# Shaping a helical minibinder to the loops of an MFT-like protein

The surface covered by this binder was made almost entirely of loops, with a single tryptophan contributed by a strand. Prolines, a methionine and a valine offered nonpolar patches among polar and charged side chains. The target was an MFT-like protein from flowering plants (Mesangiospermae), and the 83-residue minibinder met it with helices 3 and 4 and the loop between them.

Target sequence: MAASVDPLVVGRVIGEVLDMFVPSVNMSVYYGPKHVTNGCDIKPSMAVNPPKITLTGHTDELYTLIMIDPDAPSPSEPSMREWIHWMVLDIPGGTNPTRGKEILPYMGPRPPVGIHRYILVLFQQKASLGMVEQPPTRANFNTRFFAGHFNLGLPVATIYFNSQKEPANRRR

Starting binder sequence: MLSFAEKVKKLEEYFKEIFGDPEAYKKFKKISKEVIELAEKYGINVKLAFLILFEGIQPLLEEAEDEGKTEKFFKFFREIMNA

Computed backbone of the complex, before any changes:
């Protein structure tokens, strides 16, 4: 394995946040004209609205998408790890999150201190998940526990980007 | 051992001291009062109440200019929450 050059390993997404997995679905992510690639930088102002996401797969397959920040509230004090920014269930393969059931609305990156990783994780469901309650808070979400509880297995696709506070534009 | 409300009072005073922003402090106190009332009304456990409080004050922390002060506040919040 060429793990030393894998952006998910270099970025410590695999190991620190997610277990090793074998990618089996292509997930395409865009913020406006910007194609999100692993480890790229995305400004908060570019990510206010949900990204455009498309998935490969057959329409009879269902997927769960979550977006998490393991570095909340700051990388040096990640006491609220993981902060969940988005949760959409029952997304048909070959489609996009607007075809799924949005349990937790998209919240764009707003990192107050430091550079945060924002991780989009895709799981393949075995069946519709039924009724899933919205978490009472975005703080302290546990992706591994959630995946285990709903029998989602390992991720089938993951993309992450880095984001940090924009000093000038939010004051004007 | 301090109650949730007493711990929140410590957070309010530290916020006031470290940021020195009367309008933000006023907003913080309004949010913390609401969280205390919710916690009492519904019997919300203390850890969850702190997480709800932190989520509620996030916009105030995002508006703060001094990252060093913000980092100190995060550390103090964690210390109070875990005390």
């Amino acid at each position: 394995m060429a793990a030393s050059v894998d952006p998910l390993v270099v970025g410590r997404v695999i190991g620190e946040v997610l277990d090793m997995f074998v990618p089996s679905v292509n997930m395409s992510v865009y913020y406006g004209p910007k194609h999100v690639t692993n480890g790229c930088d995305i400004k908060p102002s570019m990510a206010v609205n949900p990204p455009k996401i498309t998935l490969t797969g057959h329409t009879d397959e269902l997927y769960t998408l979550i977006m998490i920040d393991p570095d909340a509230p700051s990388p040096s004090e990640p006491s609220m790890r993981e902060w969940i920014h988005w949760m959409v269930l029952d997304i048909p393969g070959g489609t996009n999150p607007t075809r799924g059931k949005e349990i937790l609305p998209y919240m764009g990156p707003r990192p107050p201190v430091g550079i945060h990783r924002y991780i989009l994780v895709l799981f393949q469901q075995k069946a519709s998940l039924g009724m899933v309650e919205q978490p009472p808070t975005r703080a302290n979400f546990n992706t591994r526990f959630f995946a285990g509880h709903f029998n989602l297995g390992l991720p089938v696709a993951t993309i992450y980007f880095n984001s940090q506070k924009e000093p000038a534009n939010r004051r004007r | 051992m301090l109650s949730f409300a007493e711990k929140v009072k410590k957070l309010e005073e530290y916020f006031k001291e470290i940021f020195g922003d009367p309008e933000a402090y006023k907003k913080f106190k309004k949010i913390s009062k609401e969280v205390i009332e919710l916690a009492e009304k519904y019997g919300i456990n203390v850890k969850l109440a702190f997480l709800i409080l932190f989520e509620g004050i996030q916009p105030l922390l995002e508006e703060a200019e001094d990252e060093g002060k913000t980092e100190k506040f995060f550390k103090f919040f964690r210390e109070i929450m875990n005390a």

All structures and changes in binding described here were computed from modelled interfaces, and none was measured. Each mutant was built from, and compared with, the best design up to that point, called the parent sequence.

## 1. Y14T and L51N

The binder's Tyr14, in helix 1, had no steady contact with the target. Its Leu51, in helix 3, lay against the target's Met80, Thr137, Ala139 and Asn140.

Carrying Y14T and L51N, the binder was predicted to bind less well than the parent sequence, which was retained. Asn51 stayed against Thr137 and Ala139 and hydrogen-bonded to Asn140, but left Met80. Thr14 made no steady contact. The cost could have come from uncovering Met80 or from removing an aromatic side chain that supported the binder's fold.

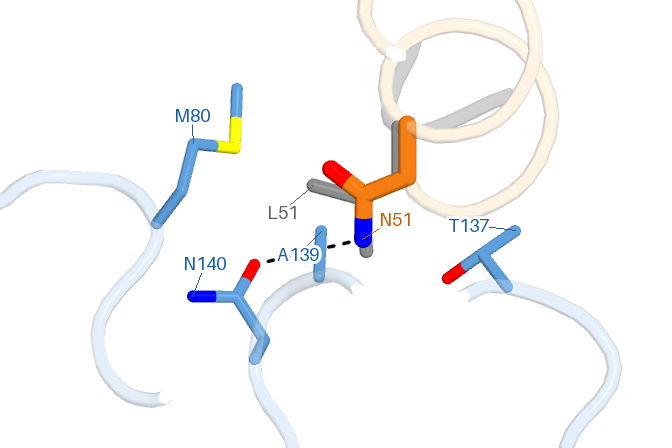
L51N beside the target's Met80, Thr137, Ala139 and Asn140, with the old side chain gray, the new one orange and target residues blue. These views use one predicted model apiece and draw its polar contacts as dashes; only those that persist from model to model count as bonds in the text.

## 2. I52S, F54L, E63Q and E65Y

In binder helix 3, Ile52 grazed the target's Pro136 and Thr137, Phe54 packed against Pro73, Met80 and Trp83, and Glu63 had no steady partner. Glu65, in the following loop, just reached the target's Arg170.

Together, these mutations were predicted to reduce affinity sharply compared with the parent sequence, and were discarded. The mutant could not be placed reliably on the target. Losing the well-packed Phe54 ring was a plausible cause, although this mutant could not separate the changes.

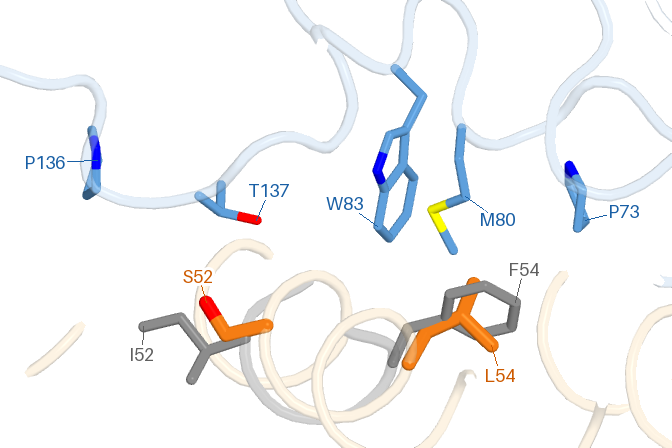
F54L and I52S, laid onto the parent's pose, near the target's Pro73, Met80, Trp83, Pro136 and Thr137.

## 3. E67Q and E71H

Both positions lay in binder helix 4. Glu67 rested on the target's Val113, while Glu71 hydrogen-bonded to Ser74 and Ser76.

Against the parent sequence, this mutant lost heavily on predicted affinity and was dropped. Its binding geometry was uncertain. A carboxylate can accept hydrogen bonds from neighbouring hydroxyls in a way histidine may not reproduce, but the Glu67 mutation could also have contributed.

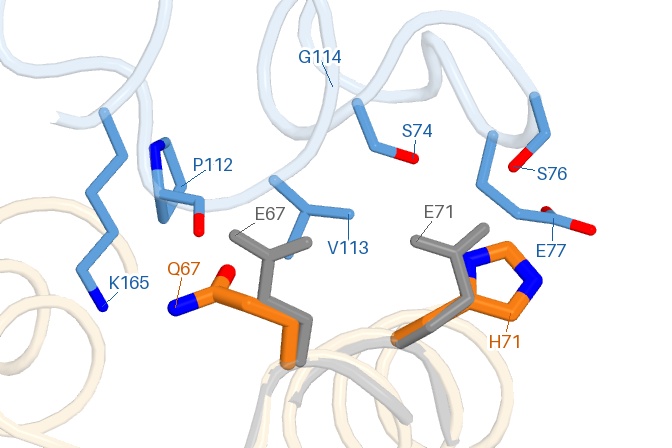
E71H and E67Q, laid onto the parent's pose, with target residues including Ser74, Ser76 and Val113.

## 4. L51N and M81R

The binder's Leu51 contacted the target's Met80, Thr137, Ala139 and Asn140. Met81, near the end of binder helix 4, also leaned on Met80.

If L51N and M81R were made together, binding would probably improve, according to the model, so this mutant became the parent sequence. Asn51 again gave up Met80 and hydrogen-bonded to Asn140. Arg81 kept its position's contact with Met80 and added hydrogen bonds to Asn140 and the backbone of the target's Ser79. The binder's Leu48 also gained contact with Thr137, and its Lys75 with Glu77.

Arginine's hydrocarbon stem can pack while its tip donates hydrogen bonds, which seemed to suit this mixed surface. Neither mutation was tested alone, so the gain belonged to the pair.

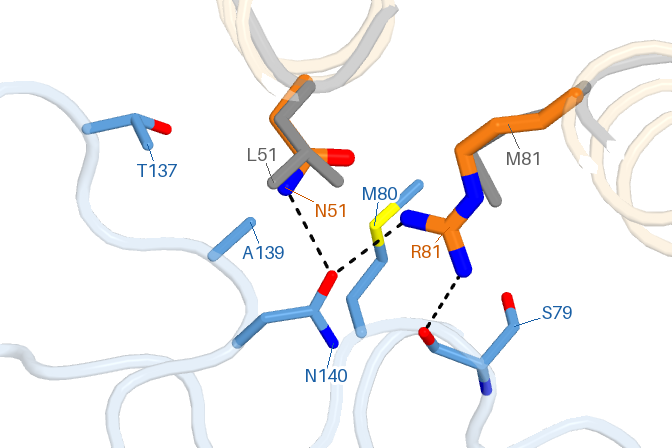
L51N and M81R among the target's Ser79, Met80, Thr137, Ala139 and Asn140.

## 5. F54V

The ring of the binder's Phe54 sat against the target's Pro73, Met80 and Trp83.

With F54V, the binder was predicted to be severely impaired relative to the parent sequence, and phenylalanine stayed. Val54 touched Met80 and Trp83 but no longer reached Pro73. Contacts along helix 4 also shifted, with the binder's Phe74 leaving Ser74 and Val113 and meeting Met80. Valine was probably too small to fill the ring's place.

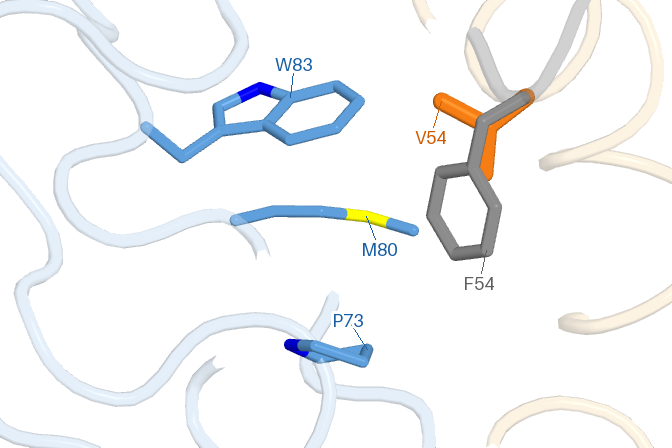
F54V next to the target's Pro73, Met80 and Trp83.

## 6. R81Q

The binder's Arg81 packed against the target's Met80 and hydrogen-bonded to Asn140 and the Ser79 backbone.

R81Q was predicted to lower affinity greatly compared with the parent sequence and was not kept. Gln81 only brushed Met80 and made neither hydrogen bond. Polarity alone was apparently insufficient, since the shorter, neutral glutamine did not link the two target loops as arginine had.

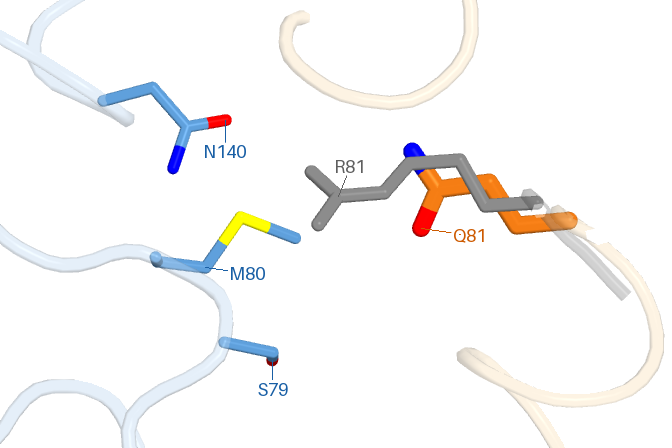
R81Q beside the target's Ser79, Met80 and Asn140.

## 7. K75H and R81S

In binder helix 4, Lys75 lay against the target's Glu77, and Arg81 engaged Ser79, Met80 and Asn140.

The parent sequence beat this mutant on predicted affinity and remained in place. His75 hydrogen-bonded to Glu77, and the binder's Lys47 to Asn140, but Ser81 had no steady contact. Those new bonds may have partly offset the loss of arginine, which would explain a milder decline than with R81Q.

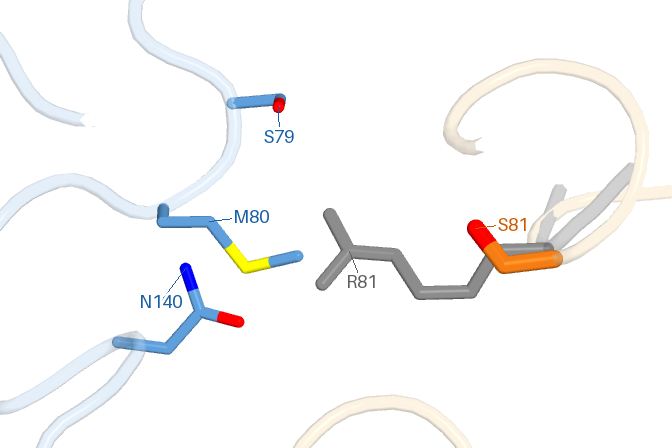
R81S with the target's Ser79, Met80 and Asn140.

## 8. R78Y

Arg78, in binder helix 4, packed against the target's Glu77 and Ser79 and formed a salt bridge with Glu77.

Were R78Y made, binding would be expected to weaken relative to the parent sequence, so arginine was retained. Tyr78 touched only Ser79, and the binder's Lys75 also lost contact with Glu77. A neutral ring probably could not replace a positive charge opposite this glutamate.

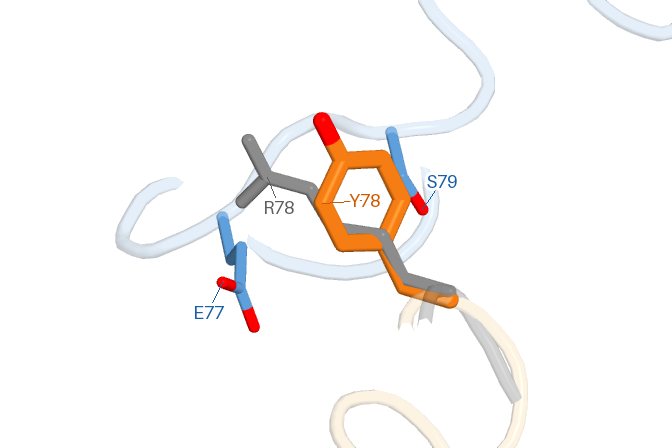
R78Y beside the target's Glu77 and Ser79.

## 9. F54L

The binder's Phe54, packed against the target's Pro73, Met80 and Trp83, was here changed to leucine with no accompanying mutation.

Carrying F54L, the binder fell far below the parent sequence in predicted binding, and the mutation was rejected. No dependable bound arrangement emerged. Together with F54V, this suggested that the site needed the size or flat face of a ring as well as hydrophobicity. F54L alone might therefore have accounted for mutant 2.

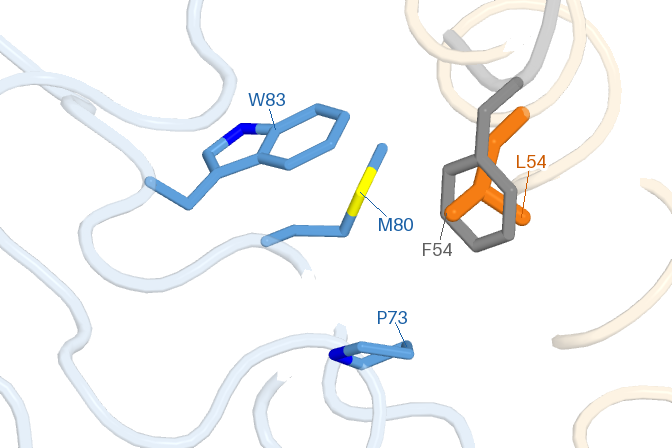
F54L with the target's Pro73, Met80 and Trp83.

## 10. T70L

Thr70, in binder helix 4, touched the target's Val113.

T70L was predicted to enhance affinity over the parent sequence and was carried forward. Leu70 packed against both Pro112 and Val113, and the binder's Glu71 gained contact with Val113, although Lys75 left Glu77. The longer nonpolar side chain probably covered this hydrophobic patch better. Leucine also suits a helix better than threonine does.

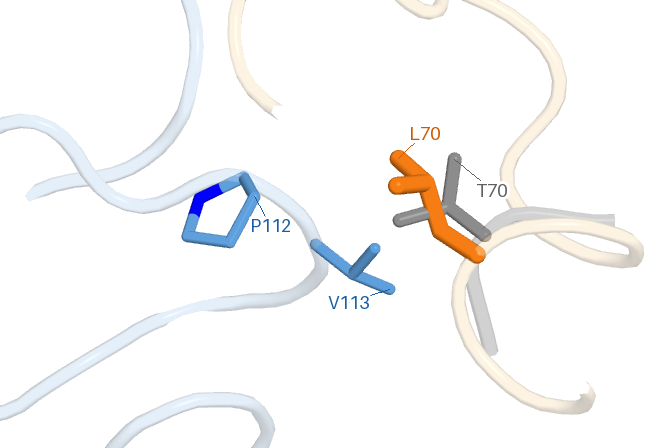
T70L against the target's Pro112 and Val113.

## 11. K47Y and R81D

Lys47, in binder helix 3, made only glancing contact with the target's Asn140. Arg81 hydrogen-bonded to that residue and the Ser79 backbone while resting on Met80.

Against the parent sequence, this mutant lost by a wide margin in predicted affinity and was set aside. The model could not settle on how it bound. Aspartate is short and cannot donate arginine's hydrogen bonds, a likely cause given the other position 81 mutants, though Tyr47 may have added to the loss.

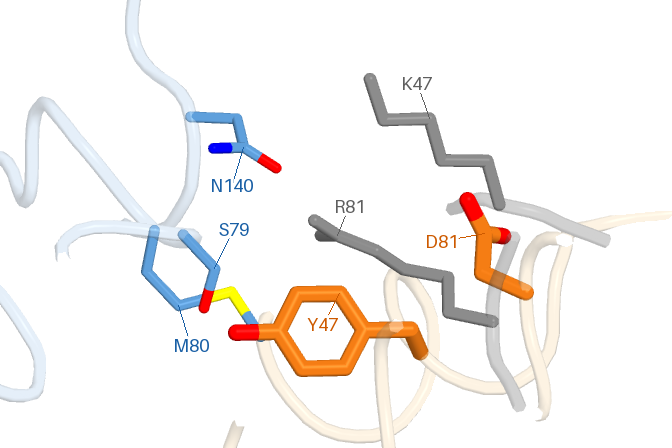
R81D and K47Y, laid onto the parent's pose, near the target's Ser79, Met80 and Asn140.

## 12. F74D and F77M

In binder helix 4, Phe74 packed against the target's Pro73, Ser74, Glu77 and Pro112, and Phe77 against Met80.

If both mutations were made, binding would probably be badly compromised, so the parent sequence stood. The predicted placement was unreliable. Aspartate would put a charge beside prolines and the target's acidic Glu77, which seemed unfavorable, but the effect of F77M could not be separated.

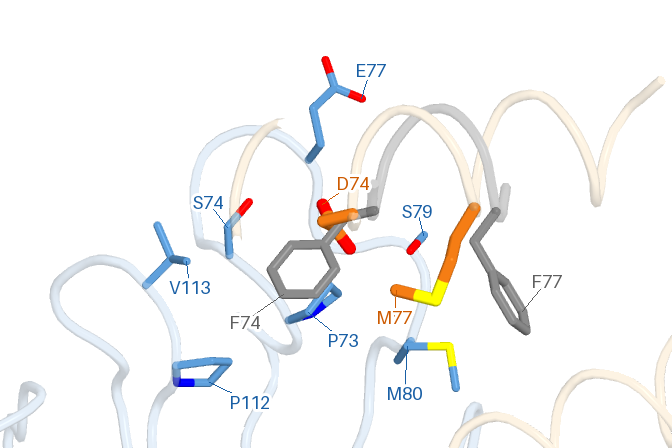
F74D and F77M with target residues including Pro73, Glu77, Met80 and Pro112.

## 13. F74L

The binder's Phe74 spanned two target loops, touching Pro73, Ser74 and Glu77 in one and Pro112 in the other.

With F74L, the binder was expected to bind much more weakly than the parent sequence, which was kept. Leu74 touched only Pro73. The binder's Glu55 also lost its salt bridge to Arg138, and Arg78 its packing against Glu77. Leucine apparently lacked the breadth to cover both loops.

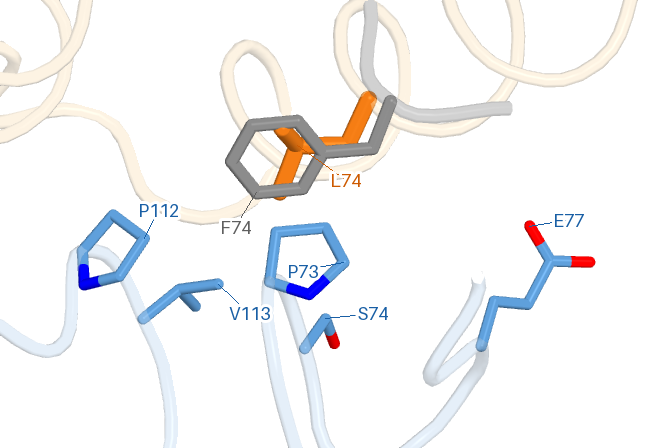
F74L among the target's Pro73, Ser74, Glu77, Pro112 and Val113.

## 14. E62Q and F74Y

Glu62, in binder helix 3, packed and formed a salt bridge with the target's Arg110, and had a backbone hydrogen bond with Lys165. The binder's Phe74 contacted Pro73, Ser74, Glu77 and Pro112.

Compared with the parent sequence, this pair was predicted to reduce affinity and was not adopted. Gln62 still lay against Arg110 but lost the salt bridge and the Lys165 bond. Tyr74 kept the ring's contacts, while the binder's Leu70 left Pro112. Neutralizing Glu62 was a likely cost, although the added hydroxyl could not be ruled out.

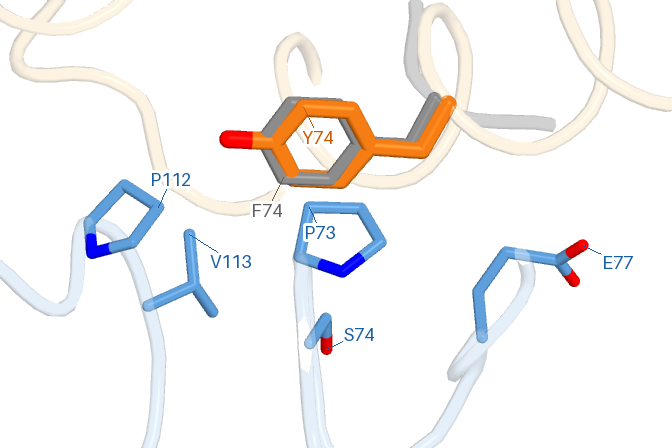
F74Y among the target's Pro73, Ser74, Glu77, Pro112 and Val113.

## 15. P22E, V46S, F50M and Q58T

The binder's Pro22, in helix 2, and Val46 and Phe50, in helix 3, had no steady target contacts. Gln58, also in helix 3, packed against the target's Trp83.

This mutant won on predicted affinity against the parent sequence and replaced it. Thr58 still touched Trp83, and the other new residues made no steady contact, so the contacts did not explain the gain. An effect on the binder's own fold was possible, but no single mutation could be credited.

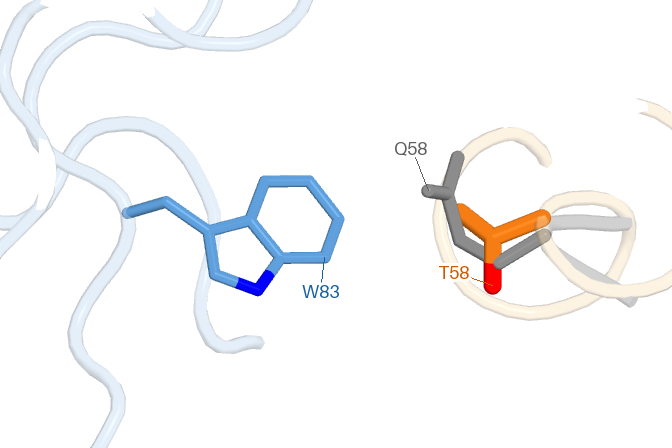
Q58T beside the target's Trp83.

## The final design and the target's preferences

Mutant 15 was the best design overall, combining P22E, V46S, F50M, L51N, Q58T, T70L and M81R. Its interface was modelled with confidence, and its predicted binding was far better than that of the starting design.

Final binder sequence: MLSFAEKVKKLEEYFKEIFGDEEAYKKFKKISKEVIELAEKYGINSKLAMNILFEGITPLLEEAEDEGKLEKFFKFFREIRNA

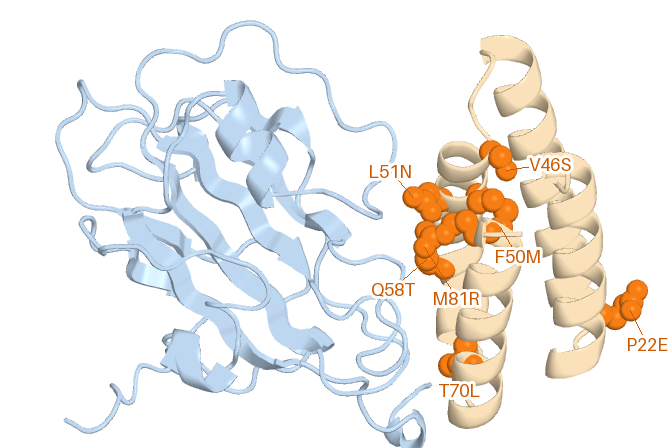
The final complex, with the target pale blue, the binder pale orange and side chains that differ from the start as orange spheres.

The predictions favored aromatic rings at the heart of the interface: binder Phe54 against the target's Pro73, Met80 and Trp83, and binder Phe74 across the loops bearing Pro73 and Pro112. They also favored leucine over threonine at position 70, beside the target's Pro112 and Val113.

Around this core, they favored long, positive side chains, with binder Arg78 opposite Glu77 and binder Arg81 linking Ser79, Met80 and Asn140. Support was less direct for the binder's Glu62 facing Arg110, Glu71 facing Ser74 and Ser76, and Asn51 facing Asn140, since each was changed only alongside other mutations. Binder Glu55 engaged Trp83, Thr137 and Arg138 but was never varied.

The changes to avoid, by these predictions, were smaller aliphatic replacements for Phe54 or Phe74, shorter or acidic residues at position 81, and loss of the positive charge at position 78.